The surface this binder covered, on a DNA-directed DNA polymerase or perhaps one domain of it, had two parts. One was an exposed strand edge running into a polar loop. Beside it lay a partly hydrophobic helix face, bordered by a loop with several charged residues.

The target sequence was: MNWLQRCYWYYKLKGSPYRPLFSYVHKGRYVAIDCETTGLNPNTAEIITIAAAEIIDNQILTSQSFHIKLKAPKSLNANSIKIHQIRHSDLEDGLNEKQAITQLLEFVGNKPLVGYHIRYDKKILDIACKRHLGFPMPNPIIEVSELYYDMLVKHLPNAYFDLSLEAICNHLDIPTDNKHDALQDAICAAIVFVRLKRGSLPSLSVPSRRENHSQRT

The starting design, a 66-residue minibinder, was: MTLDEIKREARAAGLLAEENRNSRGEPQVTVAMQDRSVYLMIVEGSLTDDQVRYLIRSLASIAAAQ

Co-folded model of the target and the binder:
Amino acid sequence: MNWLQRCYWYYKLKGSPYRPLFSYVHKGRYVAIDCETTGLNPNTAEIITIAAAEIIDNQILTSQSFHIKLKAPKSLNANSIKIHQIRHSDLEDGLNEKQAITQLLEFVGNKPLVGYHIRYDKKILDIACKRHLGFPMPNPIIEVSELYYDMLVKHLPNAYFDLSLEAICNHLDIPTDNKHDALQDAICAAIVFVRLKRGSLPSLSVPSRRENHSQRT
Amino acid sequence: MTLDEIKREARAAGLLAEENRNSRGEPQVTVAMQDRSVYLMIVEGSLTDDQVRYLIRSLASIAAAQ
């Protein structure tokens, strides 16, 4: 959201409890976020889970964490026999989309959002904000893969960079086990972010390793 | 995991771990690398055991590679 749009909404929302979302963004405070969704197109995908944890400087706070599930989304219902699930909505295993976005906004405030592939998540959240609250989600975003790329290109301007989460984690010595949930993924992105802000990276361990043709069985 | 268990596992992995209180007065364990480049602030019950162990292992792996 550019400065003019932020000013417009700050004025438009006079008297609203949501007005502070469009105010000055304090430095040093961030929220790492990860969403699970039903598809790849942010215009049609629906949110399944949202996880977030607060970051203050180099401190990642689990007491300031957020992990919710939403009720079964329409896209799952459209592909299966979920009609009775809507009518028999149980005792709230998950929140509806409006409840989820409202609680998320209370948790994040106006802080920048940090994540991996966060543009996708932000677009879905932005659409949900517009749908339920009538305004776009104003939070700035920080994509950890872009930070990683920007730091590498300073040292290796013509080299190939694998920007997959696995490659970034391997480079930063973060284990890449396969049992992650959304909250672990949000906190992992937070660890990546804090390390990249320090501005020091391990040497890239594989850029010249024999063109990837050294096969071992 | 209790806070004592978190402290023991973090210390066994070569990390700094101290109990203190957060800004809301809640007891927590601060887990950090020896160079204090990254801190995890863990309140009892805020994470599952698997989540805590993964995060401890992550910081320990980073520290060992330095």

Every structure and every effect on binding here was computed, and none was measured.

At the start, the binder's third strand paired through the backbones of Y39 and M41 with target N58, I60 and T62. Its second helix lay across the target's helix and the loop around D173 and P175. Each variant was made from the best design up to that point, which we'll call the working design.

We began on the strand, with M41->Q. The binder's methionine rested against target Q59 and L61. Owing to this mutation, the complex was predicted to weaken. Glutamine kept the strand pairing, still touched L61 and even hydrogen-bonded to Q59, but binder L47 and I62 lost their packing on target L183 and R195. Probably the new bond did not repay the cost of partly burying a polar amide.

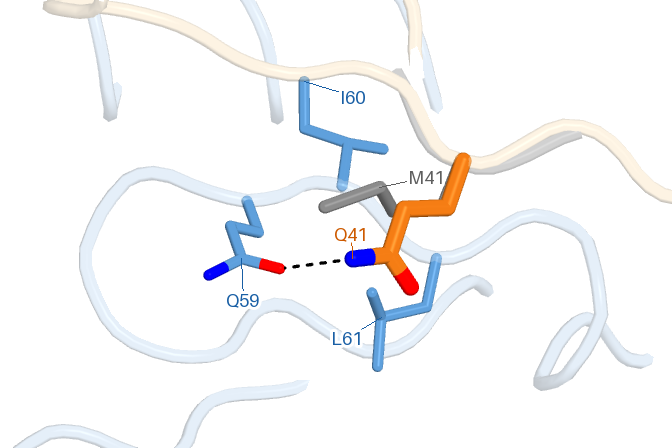
M41->Q beside target Q59, I60 and L61, with the old side chain gray, the new one orange and target residues blue. These views use one predicted model apiece and draw its polar contacts as dashes; only those that persist from model to model count as bonds in the text.

Next came D35->N, in a binder loop where the aspartate formed a salt bridge with target R198. Against the working design, this variant tied on predicted affinity. Asparagine found no lasting partner, while binder D50 gained a salt bridge with target K179. Either the original bridge was worth little, as is common near water, or the new one compensated.

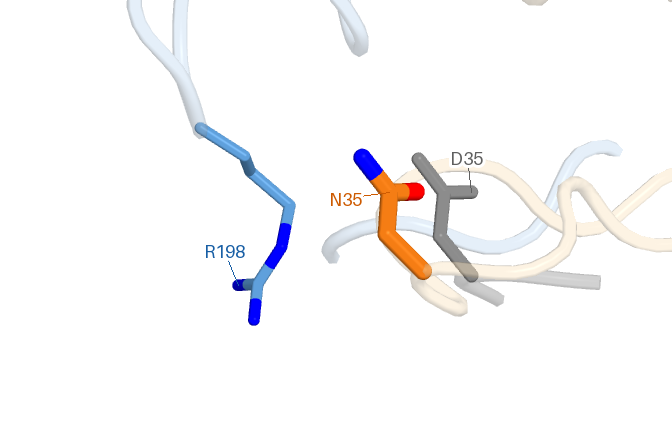
D35->N with target R198.

V43->E and S61->N came together. Binder V43 touched target S63 and bonded through its backbone to T62; binder S61 bonded to the backbone of target D173 and touched P175. The pair weakened modelled binding. Both hydrogen bonds disappeared, as did one from binder S46 to target T62, leaving the new residues simply resting on S63 and D173. We could not assign the loss to either mutation alone.

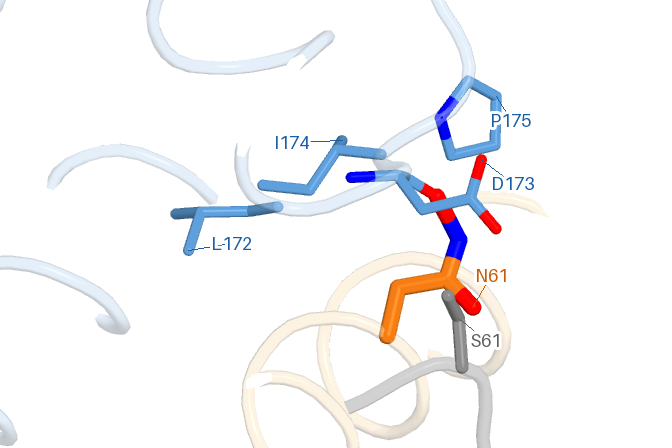
S61->N beside target L172, D173, I174 and P175.

On the binder's second helix, L55->V shortened a side chain that lay against target I187. With this mutation, the computed complex strengthened, and V55 entered the working design. Valine still reached I187. Binder Q51 now packed against target D181 and L183, and binder V38 against V194, although binder Y54 let go of P175. The smaller residue may have allowed the helix to settle differently.

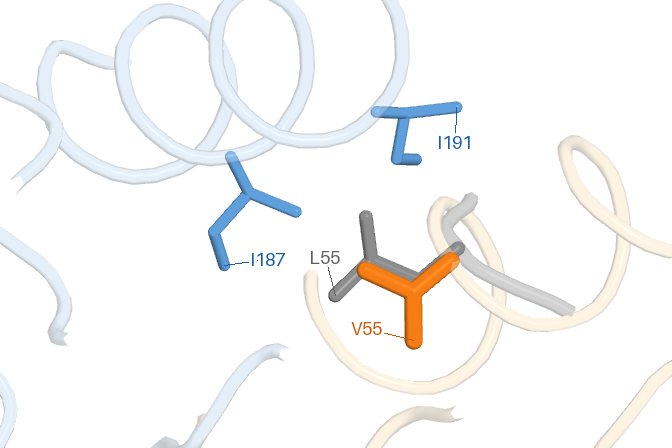
L55->V with target I187 and I191.

Then came Y54->R with S61->H. The binder's tyrosine now leaned on target Q184, and its serine still engaged D173 and P175. This variant lost to the working design on predicted affinity. Arginine made a salt bridge with target D177 and a hydrogen bond to Q184, but sat near the positive K179. Histidine touched D173 and P175 without the serine's hydrogen bond. Charge repulsion or loss of the aromatic ring might have mattered, though the two mutations were not separated.

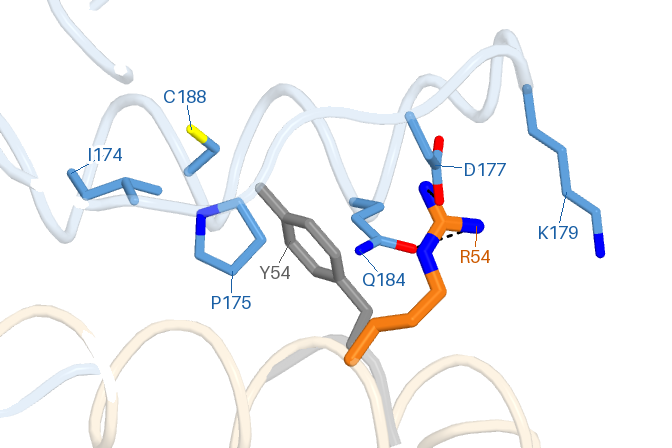
Y54->R among target P175, D177, K179 and Q184.

V43->N put an amide at a binder loop position that touched target S63. The mutation left predicted binding about as it was. Asparagine made the same contact, suggesting that this polar patch had no particular need of a hydrophobic partner.

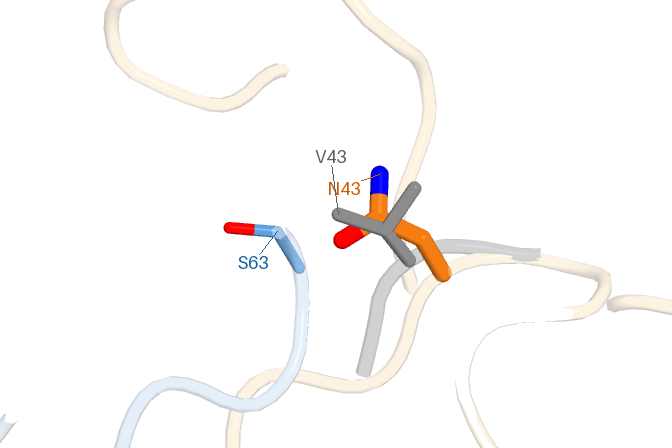
V43->N beside target S63.

In the binder's first strand, N22->T replaced a residue that by now only grazed target S63. With threonine there, the modelled complex held much as before. The contact stayed marginal, which probably explained the indifference, and binder V38 came off target V194 at no evident cost.

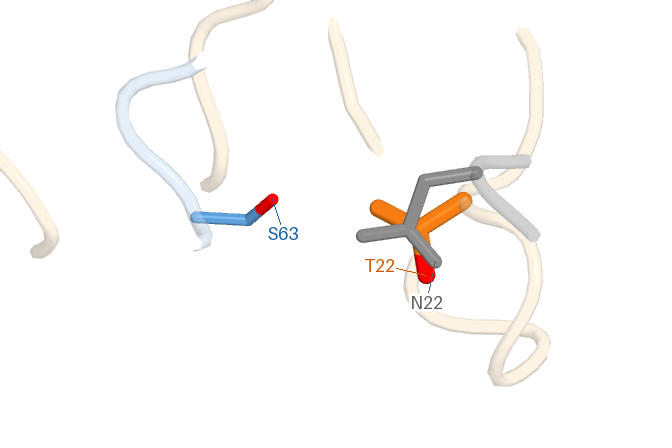
N22->T near target S63.

Y54->W enlarged the binder's aromatic ring next to target Q184. Against the working design, this variant won on predicted affinity and was carried forward. Tryptophan spread across target Q184, I187, C188 and I191 and hydrogen-bonded to the backbone of P175. An indole offers both a broad nonpolar face and an NH donor, which seemingly suited this spot between helix and loop well enough to outweigh some packing lost by binder V38 and Q51.

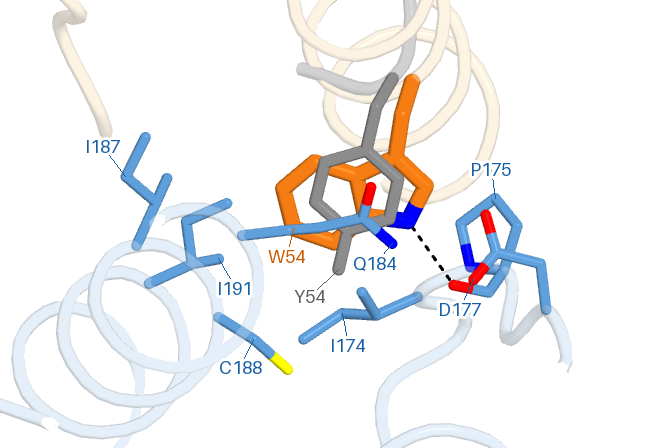
Y54->W among target P175, Q184, I187, C188 and I191.

A turn away, D50->H removed the binder's acidic partner in the salt bridge with target K179. The change left computed binding essentially level. Histidine lay against K179 and hydrogen-bonded to target D177, so one polar interaction had apparently stood in for another. The working design kept its aspartate.

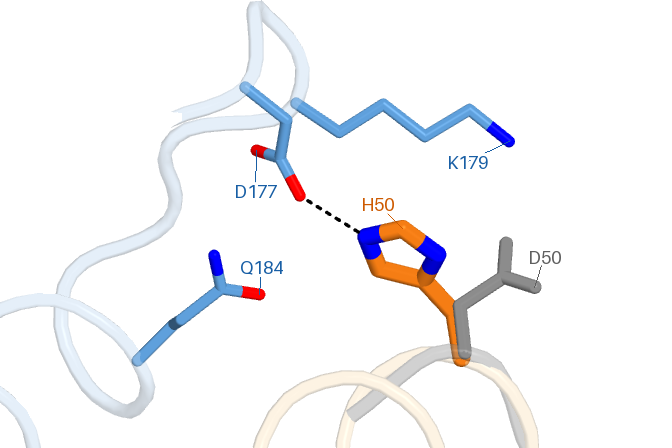
D50->H with target D177, K179 and Q184.

S46->Q lengthened a binder loop residue that hydrogen-bonded to target T62 and nestled against T62 and S63. Owing to this mutation, the complex was predicted to weaken sharply. Glutamine gave up those contacts and reached target S65 instead, and new bonds from binder R24 and Q28 to target S63 did not make up the difference. The longer side chain likely could not fit where serine had.

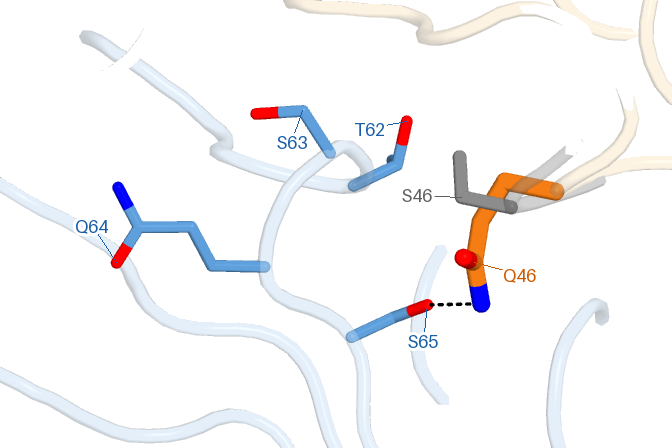
S46->Q along target T62, S63, Q64 and S65.

S37->E was paired with S61->V. Binder S37 bonded through its backbone to target N58 and lay against R198, while binder S61 met D173 and P175. Compared with the working design, the variant lost heavily on predicted affinity. It could not be placed reliably on the target, so there were no new contacts to explain the loss or to tell us which mutation caused it.

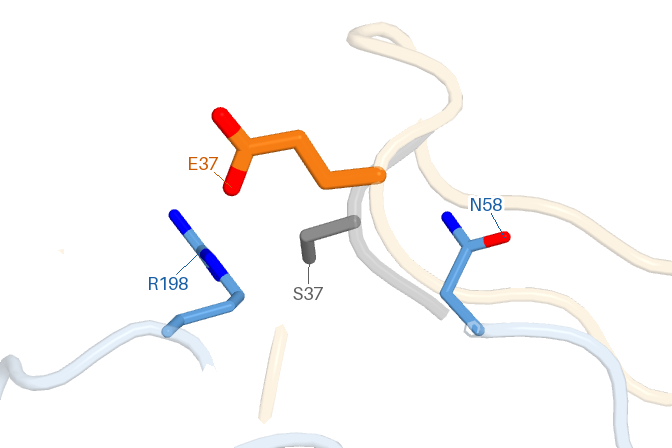
S37->E near target N58 and R198, with the variant superimposed on the earlier design's pose.

Back on the pairing strand, L40->D placed a charge where the binder's leucine had rested on target I60. This mutation greatly weakened modelled binding. Aspartate only skimmed I60 and T62, binder M41 lost its packing on target L61, and binder S46 parted from T62. A carboxylate is costly to strip of water, and putting one against a hydrophobic residue plausibly unsettled its neighbours too.

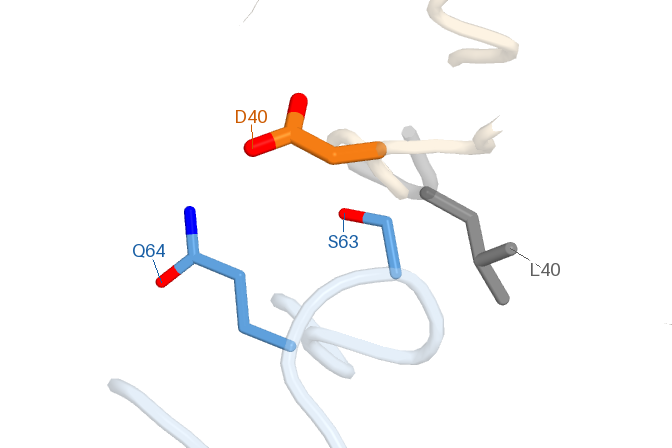
L40->D with target S63 and Q64, the old binder superimposed on the new pose.

I62->F changed a residue late in the binder's second helix that sat against target I174 and R195. As a result, the predicted complex became much weaker. Phenylalanine kept R195 but lost I174, and binder S61 no longer hydrogen-bonded to target D173. Both side chains are hydrophobic, so shape was the likely issue, with the rigid ring fitting poorly where branched isoleucine had.

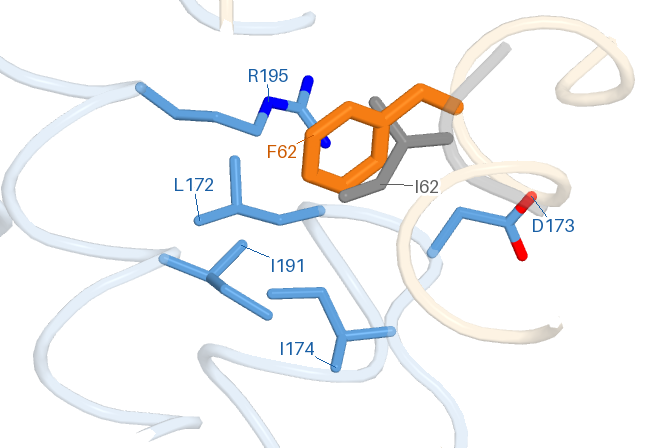
I62->F among target D173, I174, I191 and R195.

The next variant combined Y39->F and L47->I. Binder Y39 paired with the target strand and lay over N58 and Q59, while binder L47 touched T62 and L183. It fell behind the working design on computed affinity. Phenylalanine preserved the tyrosine's contacts, whereas isoleucine kept T62 but missed L183. That pointed toward position 47, although a cost from removing the tyrosine hydroxyl could not be excluded.

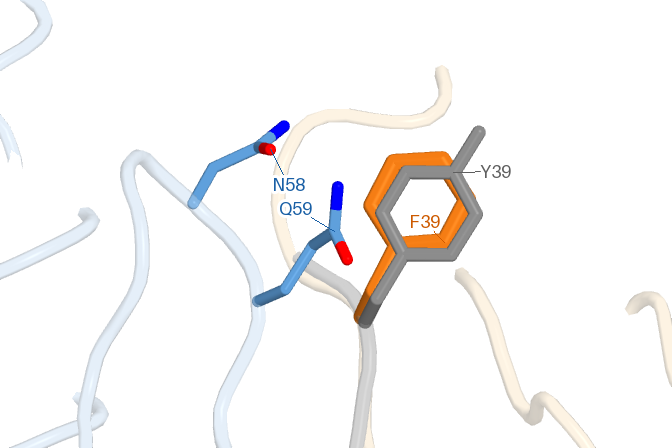
Y39->F beside target N58 and Q59.

V38->I and V43->G altered two binder loop residues. The first had only faint contact with target N58, I60, V194 and R195, and the second with T62. Together they strengthened predicted binding, and both joined the working design. Their own contacts stayed light, I38 brushing target N58, I60, I191 and V194, and G43 brushing S63. However, binder N22, S23 and R24 now engaged target Q64, while binder S46 loosened its hold on T62. Glycine's flexibility or isoleucine's extra bulk may have shifted the fit, but neither was tested alone.

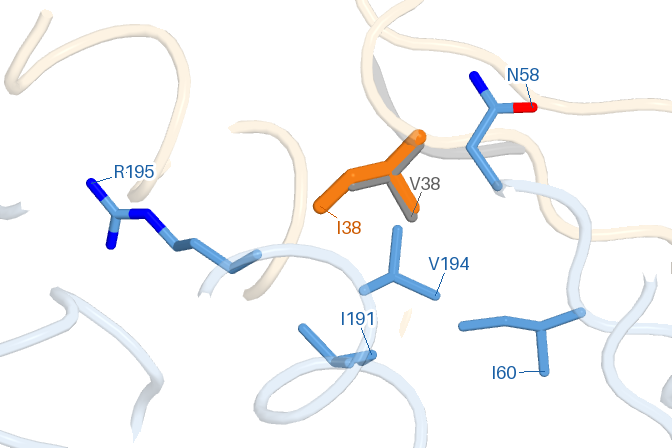
V38->I among target N58, I60, I191, V194 and R195.

At the binder's C terminus, Q66->E added a negative charge to a residue that hardly reached target R195 and R198. With it, the complex was expected to hold about as well as before. Glutamate made no stable contact despite the nearby arginines, perhaps because the chain end was mobile. Packing gains and losses elsewhere seemed to cancel, and the glutamine stayed.

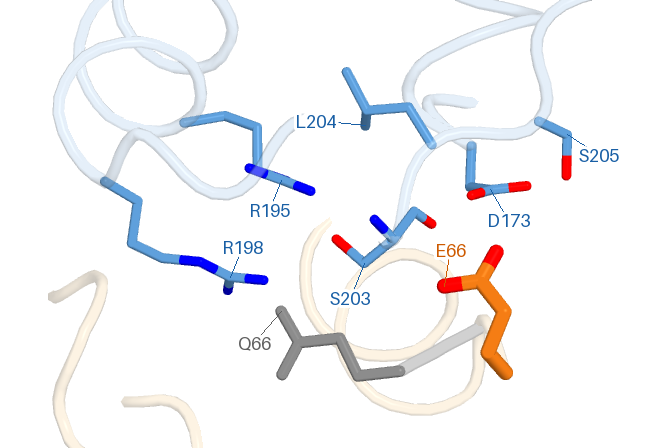
Q66->E with target D173, R195, R198 and S203 to S205.

S61->D replaced the binder serine that bonded to the backbone of target D173 and touched P175. The mutation left modelled binding roughly unchanged and was not kept. Aspartate scarcely met either residue, which suggested that the serine's contacts were dispensable. It was also a reason not to blame the earlier paired variants on losing that hydrogen bond.

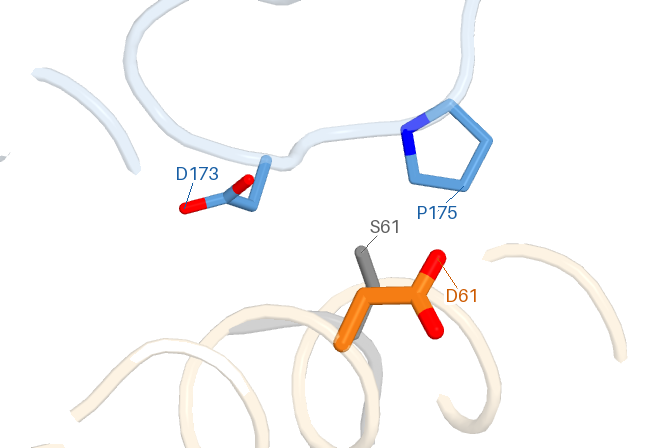
S61->D beside target D173 and P175.

L40->R put a long, positive side chain where the binder's leucine lay against target I60 and T62. Against the working design, this variant lost by a wide margin on predicted affinity. No trustworthy arrangement of the complex emerged, so we had no contacts to read. Taken with the aspartate result, it implied that this site needed a nonpolar residue and tolerated neither charge.

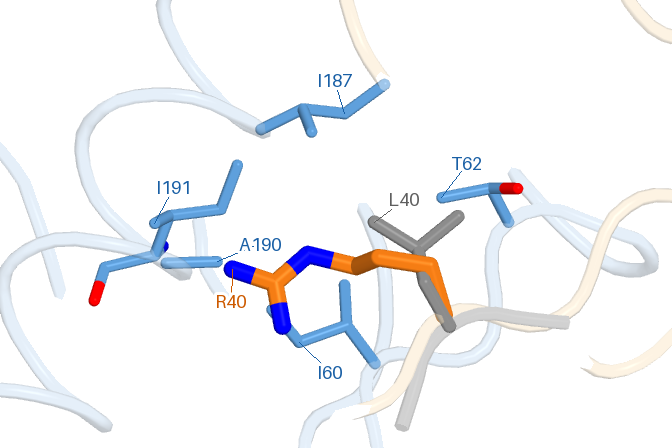
L40->R near target I60, T62, I187, A190 and I191, with the variant superimposed on the earlier design's pose.

The best design overall carried V38->I, V43->G, Y54->W and L55->V, and was predicted to bind far better than the start, with a confidently modelled interface.

Its sequence was: MTLDEIKREARAAGLLAEENRNSRGEPQVTVAMQDRSIYLMIGEGSLTDDQVRWVIRSLASIAAAQ

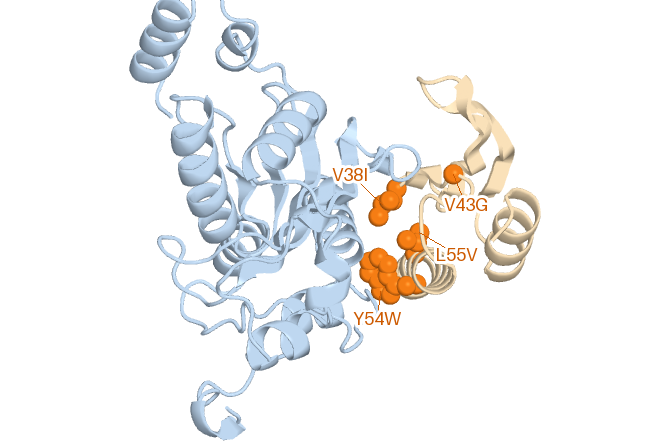
The whole final complex, with the target pale blue, the binder pale orange and side chains that differ from the start as orange spheres.

So what did this target want from a binder? Along its strand edge, the predictions favored backbone pairing through binder positions 39 and 41, with leucine at 40 against target I60 and methionine over glutamine at 41. In the following loop they favored a small serine at 46 and possibly leucine at 47, which reached target L183.

On the binder's helix, they favored tryptophan at 54, covering target Q184, I187, C188 and I191 while bonding to the P175 backbone, along with a compact valine at 55 and isoleucine at 62 against target I174. Binder I38 and G43 were supported only as a pair. Positions 22, 35, 43, 50, 61 and 66 each accepted a polar substitution with little predicted effect, even where a salt bridge or hydrogen bond was lost.

The clearest things to avoid, by these predictions, were a charge at binder position 40, a long side chain at 46, an aromatic ring at 62, and glutamate at 37 combined with valine at 61.